# Editing a minibinder for fungal Sm protein F

The target is fungal Sm protein F: MSFAPLNPRPMLQDLVSRTVLVRLKWGEVEYKGTLVSVDSYMNLQLSGTEEYIADKPTGSLGQVLIRCNNVLWVRGADEGKDADAAMTG

The starting binder, our first template: ESLKEKVKRELRKMLEKPENGIPEEPVFVSEEFYEIIQNDEEARKLAEKVDEEAEKVGSSLHLIFLQ

Here is the predicted structure of the unmutated complex.
Amino acid sequence: MSFAPLNPRPMLQDLVSRTVLVRLKWGEVEYKGTLVSVDSYMNLQLSGTEEYIADKPTGSLGQVLIRCNNVLWVRGADEGKDADAAMTG
Amino acid sequence: ESLKEKVKRELRKMLEKPENGIPEEPVFVSEEFYEIIQNDEEARKLAEKVDEEAEKVGSSLHLIFLQ
């Protein structure tokens, strides 16, 4: 049980083509979208991006480049059925 | 609001969110986020608690810092 890959770039690359949630350092802003690419500076390109401010949807933005210096945290957000699974089974 | 206080607020929100019995994805945190955890005792204890709570529900929540 001793292997813990601590290099964040390969682990973040594993999220490419998956839905992610990105929280910015300022403004209560989150972006949710498909992670298209991660560059060598850890800048993130998202597609199908929805913007949330203070947990309220504020718009669909399409493709967005998020500069690394604005990012507070990133996580996977594969939710397929999270919000409405009871209706569609 | 300082970034330090925001980091603590985000960690407290994670403690409210860990789902019972549902694994969570690793959380990739910025270098500044990680530095705050290392330098602020309250933030560090919150991060340790987030890791503990995730492990109790069968999830392995990793605070993995971005370079």

All structures and binding effects here are computed predictions, not measurements.

## Trial 1: E10K, V29W, F33I

Should we expect E10K, V29W and F33I to leave binding intact, or change it?

Result: A predicted change for the worse, so the template stays. Binder E10 forms a salt bridge with target R23 and a hydrogen bond with target W73. Lysine loses both and brings positive charge near target R75. That plausibly hurts, though the other edits may contribute.

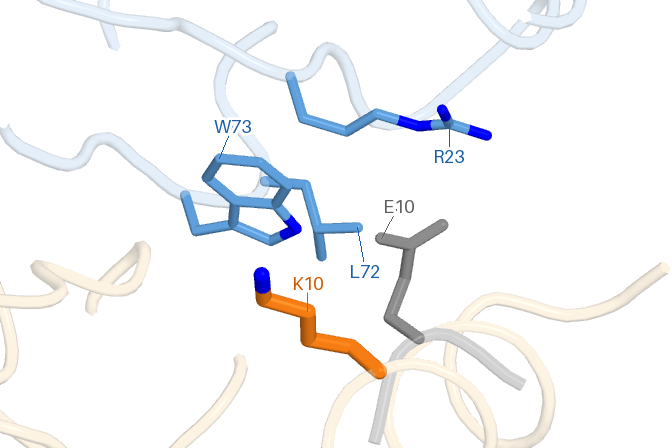
E10K, with the old side chain gray, the new one orange, and target R23, L72 and W73 blue. Each close-up shows one of several predicted models, with close polar atoms joined by dashes; only those that persist from model to model count as bonds in the text.

## Trial 2: K6I, L61H

What's the binding verdict on K6I with L61H?

Result: Favorable, with stronger predicted binding, and both edits join the template. Binder K6 hydrogen-bonds to the target backbone but sits near positively charged target R23. Isoleucine instead rests against target W26, probably trading repulsion for hydrophobic contact. Binder position 61 makes no lasting contact either way, though its effect isn't separated.

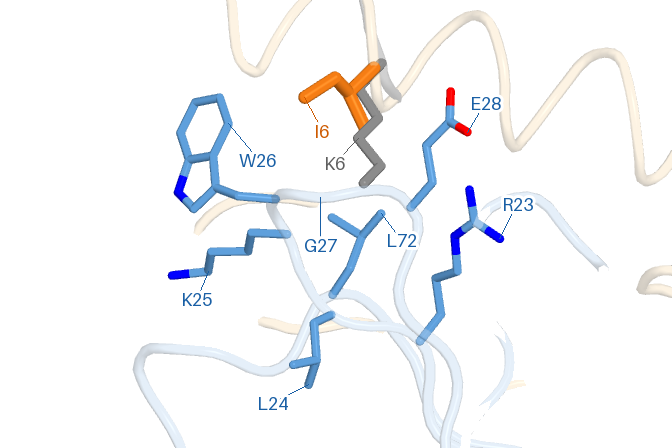
K6I beside target R23, L24, K25 and W26.

## Trial 3: H62Y

Does H62Y give better affinity than the template has?

Result: No, predicted affinity is about equal, and the edit is dropped. Neither histidine nor tyrosine in this binder loop steadily engages the target.

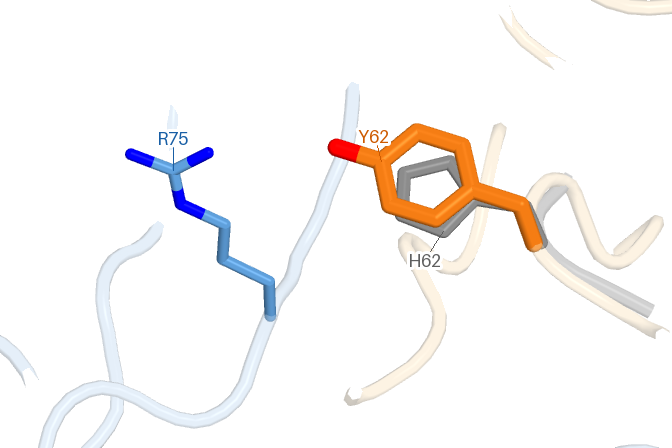
H62Y with target R75.

## Trial 4: D51A

Is D51A an improvement or a regression?

Result: Neither; modelled binding is on par, and the template stands. Position 51, in the binder's third helix, has no lasting target contact with or without its charge.

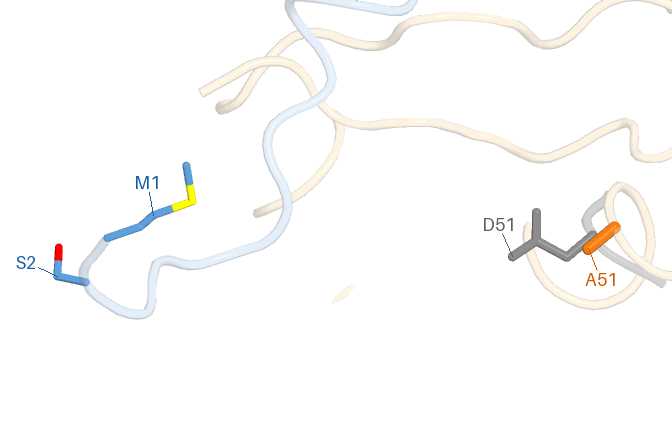
D51A with target M1 and S2.

## Trial 5: V7I, S30G, I37P

Would V7I, S30G and I37P make a stronger or weaker binder?

Result: Far weaker in the prediction, so none is kept. Binder S30 hydrogen-bonds to the backbone of target V71 and L72, whereas the variant cannot be placed reliably. Glycine may loosen that anchor, and proline may disrupt the binder's second helix, but no edit is isolated.

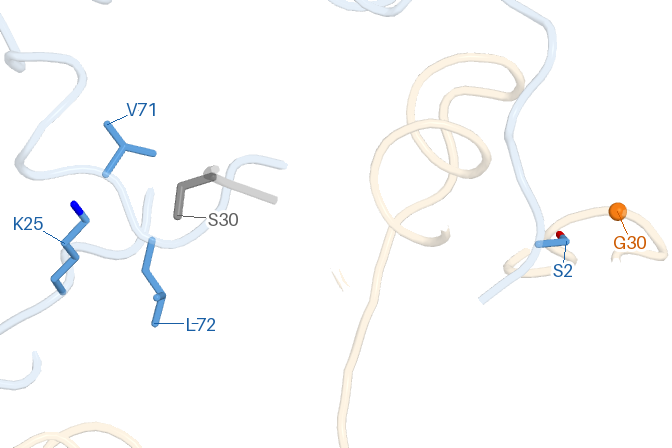
S30G laid onto the earlier pose, near target K25, V71 and L72.

## Trial 6: F33S

Is F33S harmful or helpful to the complex?

Result: It is predicted to be very harmful and is discarded. Binder F33 lies against target L72, and with serine no dependable binding arrangement emerges. A small polar side chain probably cannot replace the ring's hydrophobic bulk, which may also support the binder's fold.

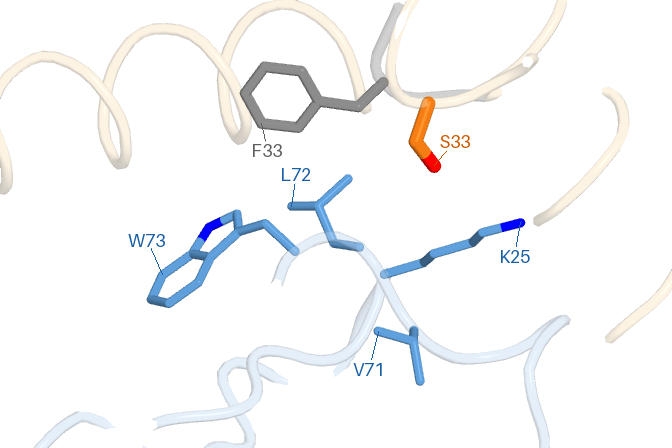
F33S near target V71, L72 and W73.

## Trial 7: E19W, V29L, F65G

Should we expect E19W, V29L and F65G to preserve binding, or change it?

Result: Predicted binding changes for the worse, and the template stays. The edited sites have little contact to lose, yet the binder shifts, meeting target F3 while binder F28 leaves target M11 and L15. Glycine may destabilize the binder's second strand, though the cause is unresolved.

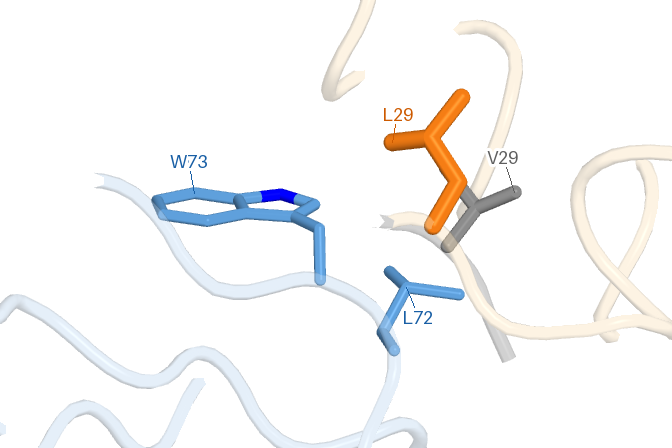
V29L beside target L72 and W73.

## Trial 8: V29I, F65L

What's the verdict on V29I with F65L?

Result: Favorable; computed binding is stronger, and both edits carry forward. Before and after, binder position 29 only grazes target L72 and W73, as binder position 65 does target P8. The contacts don't explain this gain.

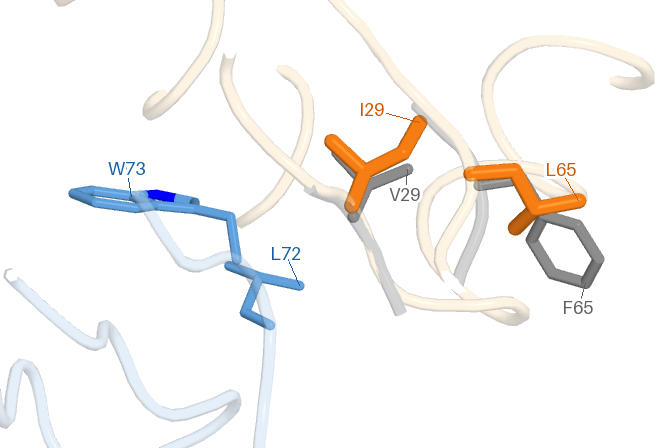
V29I and F65L with target L72 and W73.

## Trial 9: I64Q

Does I64Q improve on the template's affinity?

Result: Yes, predicted affinity is better, making this the new template. Binder I64 leans on target L6 and M11, while glutamine just brushes target R9 and P10. Meanwhile, binder P26 and F28 gain contact with target P10, and F28 also reaches target L12. The benefit may be indirect, with glutamine letting its neighbors settle in.

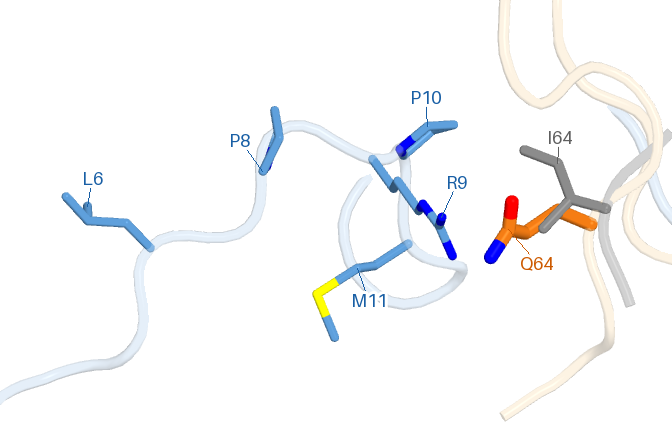
I64Q among target L6, R9, P10 and M11.

## Trial 10: M14Y, I22K, H61F

Are M14Y, I22K and H61F together an improvement or a regression?

Result: A large predicted regression, so all are dropped. Binder position 61 loses its contact with target R9, and binder position 14 its light touch on target W73. Binder position 22 remains unengaged. These modest losses don't readily explain so large a fall.

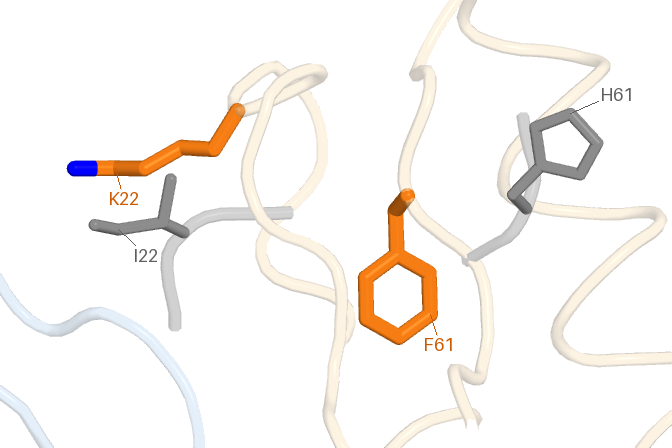
I22K and H61F, with the old binder laid onto the new pose and no target residue close enough to draw.

## Trial 11: G21D, F28V

With G21D and F28V, would you call the binder stronger or weaker?

Result: Much weaker, by prediction, and the template holds. Binder F28 spans target P10, M11, L12, L15 and V74. Valine keeps the backbone hydrogen bond to V74 but nestles only against M11, and the binder shifts. Binder position 21 has no steady contact, so an underfilled hydrophobic patch is the likelier explanation.

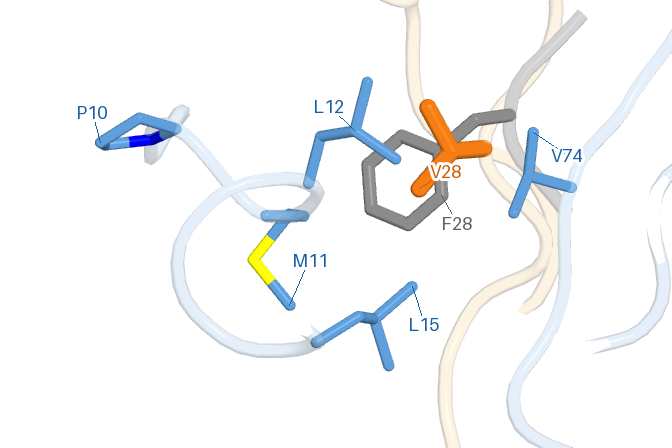
F28V against target P10, M11, L12, L15 and V74.

## Trial 12: V27I, H61F

Do V27I and H61F harm or help the complex?

Result: Neither; the pair is modelled as roughly neutral and isn't kept. Binder I27 covers target W73 and R75 as valine does. H61F again loses target R9, suggesting that this loss alone doesn't account for trial 10.

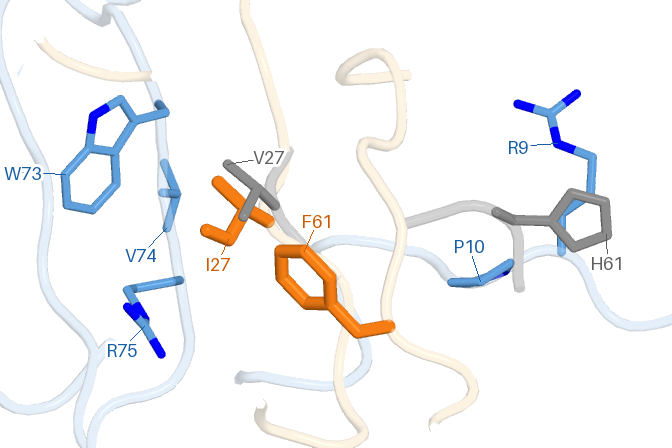
V27I and H61F with target R9, W73 and R75.

## Trial 13: S30A, H61L

Should S30A and H61L leave binding intact, or change it?

Result: They leave predicted binding intact, and the template is unchanged. Binder A30 loses serine's extra hydrogen bonds but retains the backbone-to-backbone bond with target L72, so the hydroxyl seems dispensable. Binder L61 merely skims target R9.

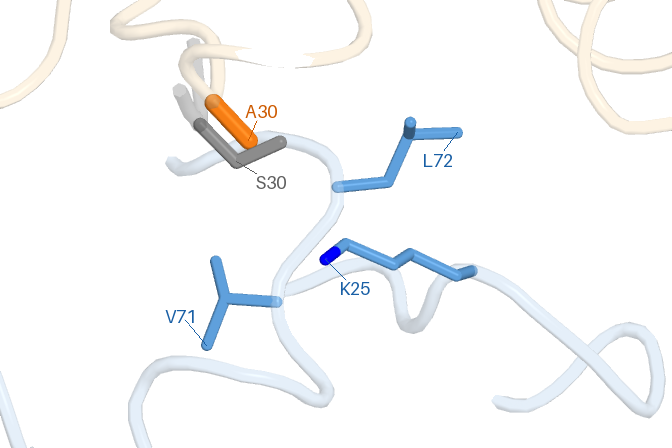
S30A beside target K25, V71 and L72.

## Trial 14: E25P, H62F

What's the binding verdict on E25P with H62F?

Result: Very unfavorable, with much weaker predicted binding, so neither stays. Binder E25 loses its salt bridge to target R18, the binder moves, and its V27 leaves target W73 and R75. Proline's lack of charge or its rigidity could be responsible, although H62F also removes a faint contact with R75.

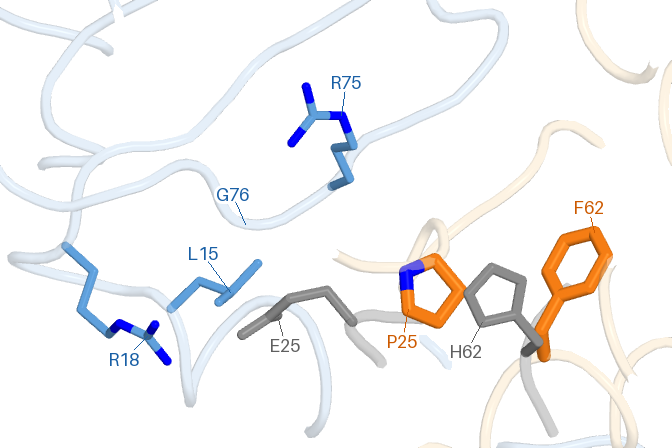
E25P and H62F near target R18, R75 and G76.

## Trial 15: E1R, F28Y

Do E1R and F28Y give better affinity than the template?

Result: No, computed affinity is poorer, and both are dropped. Binder position 1 still just brushes target W26. Binder Y28 keeps target L15 and V74 but loses P10, M11 and L12, suggesting that this nonpolar patch accommodates a hydroxyl poorly.

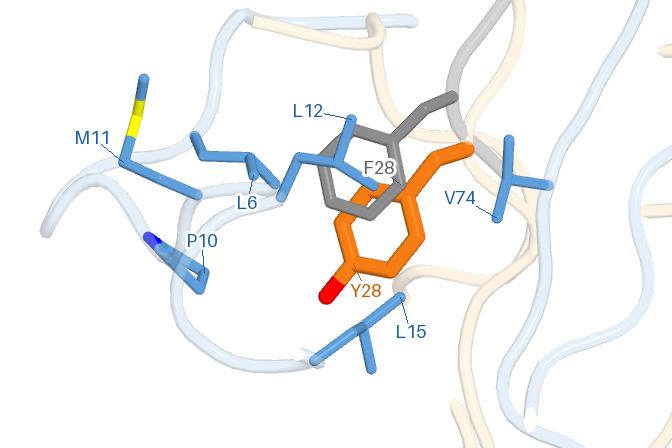
F28Y among target P10, M11, L12, L15 and V74.

## Trial 16: I6Y, H62E

Is I6Y with H62E an improvement or a regression?

Result: A regression in predicted binding, so the template remains. Binder Y6 gains hydrogen bonds to target R23 and the L24 backbone, but both it and binder L3 lose target W26. Binder position 62 also loses its slight contact with target R75. Covering W26 may matter more than adding polar contacts.

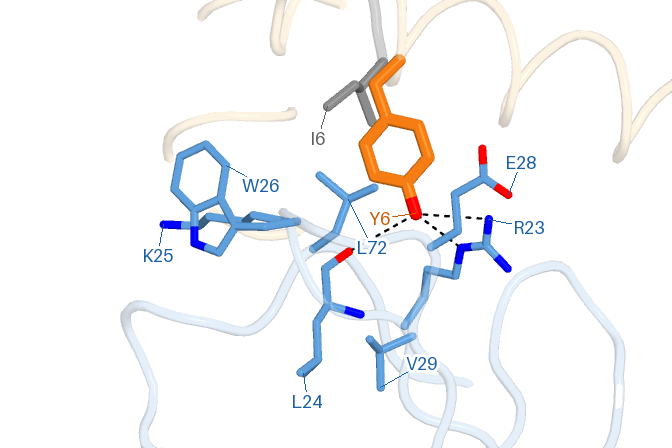
I6Y near target R23, L24, K25 and W26.

## Trial 17: P18L, Y34M, S60P

Would P18L, Y34M and S60P yield a stronger or weaker binder?

Result: Stronger, as predicted by the computation, and all three enter the template. None of these positions steadily touches the target before or after. Elsewhere, binder M14 settles against target W73, and binder E24 forms a salt bridge with target R75. The edits may subtly reshape the binder, but none can be credited alone.

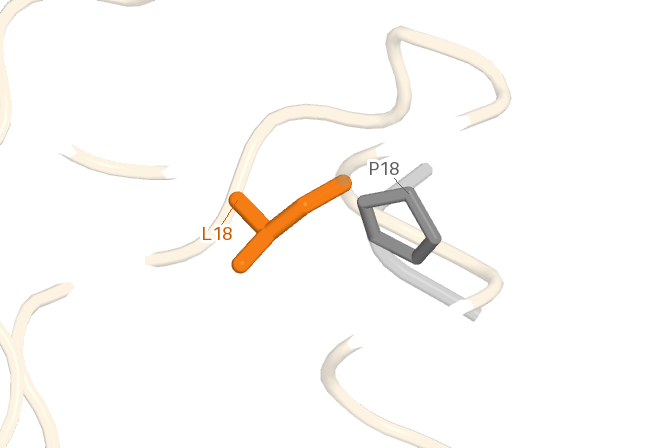
P18L, with no target residue close enough to draw.

## Trial 18: M34Y, H62Y, Q64I

Are M34Y, H62Y and Q64I harmful or helpful?

Result: Harmful to predicted binding, so none is adopted. Binder Y34 meets target F3, and binder Y62 stays unengaged. Binder I64 swaps target R9 and P10 for M11, while binder P26 and F28 lose P10. This mirrors trial 9 and supports a role for glutamine in seating those neighbors.

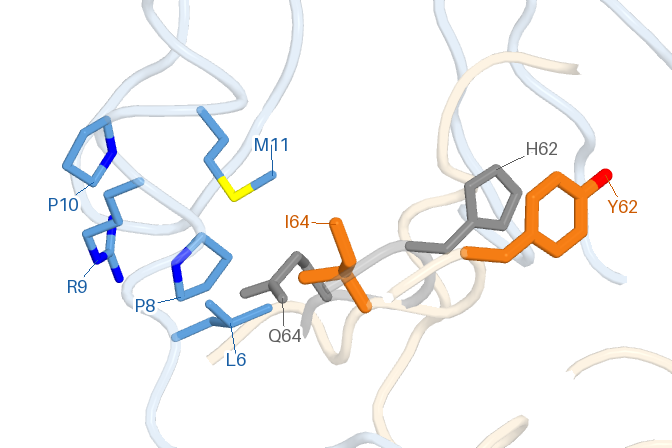
Q64I and H62Y with target R9, P10 and M11.

## Trial 19: I29V

Should we expect I29V to leave binding intact, or change it?

Result: Modelled binding stays intact, and the template keeps I29. Both side chains only graze target L72 and W73. This hints that F65L mattered more in trial 8, though the template has changed since.

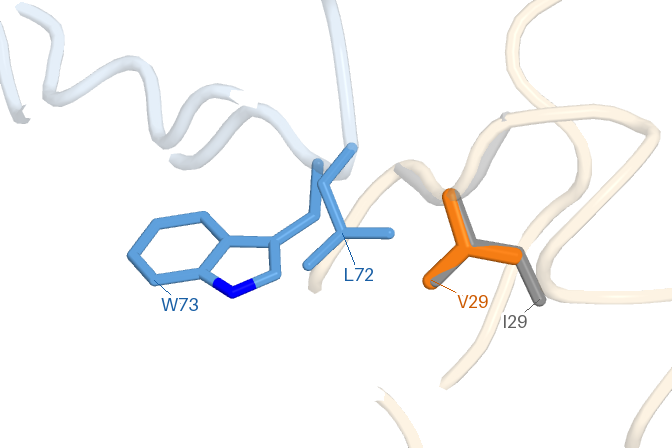
I29V beside target L72 and W73.

## The final design

The best design comes from trial 17 and is predicted to bind far better than the start. It carries K6I, P18L, V29I, Y34M, S60P, L61H, I64Q and F65L.

Its sequence: ESLKEIVKRELRKMLEKLENGIPEEPVFISEEFMEIIQNDEEARKLAEKVDEEAEKVGSPHHLQLLQ

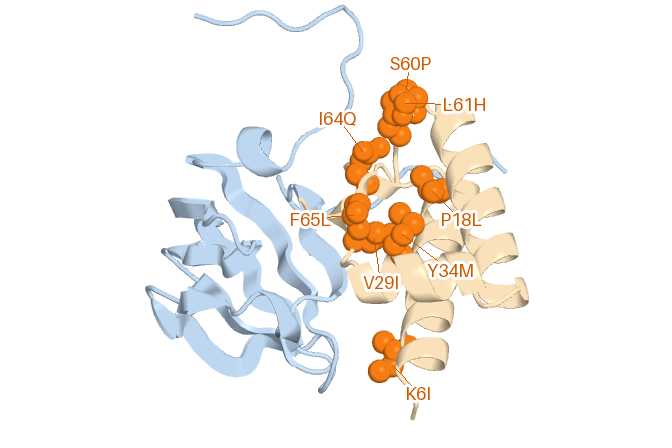
The final complex, with the target pale blue, the binder pale orange, and side chains that differ from the start as orange spheres.

## What this target wants

The predictions favor backbone pairing of binder positions 28 and 30 with target V74 and L72, surrounded by hydrophobic side chains. They prefer binder F28 on the target patch from P10 to L15, binder F33 on target L72, and binder I6 on target W26. Binder position 27 accepts valine or isoleucine, and position 30 serine or alanine.

Among polar residues, they favor binder Q64 beside target R9 and P10. Glutamates at binder positions 10 and 25 also look worth keeping, although both were changed only alongside other edits.

They argue against serine at binder position 33 and, less directly, against valine or tyrosine at 28 and lysine or tyrosine at 6. Combinations placing proline in the binder's second helix or glycine in its second strand also fare poorly, so even positions with little target contact deserve care.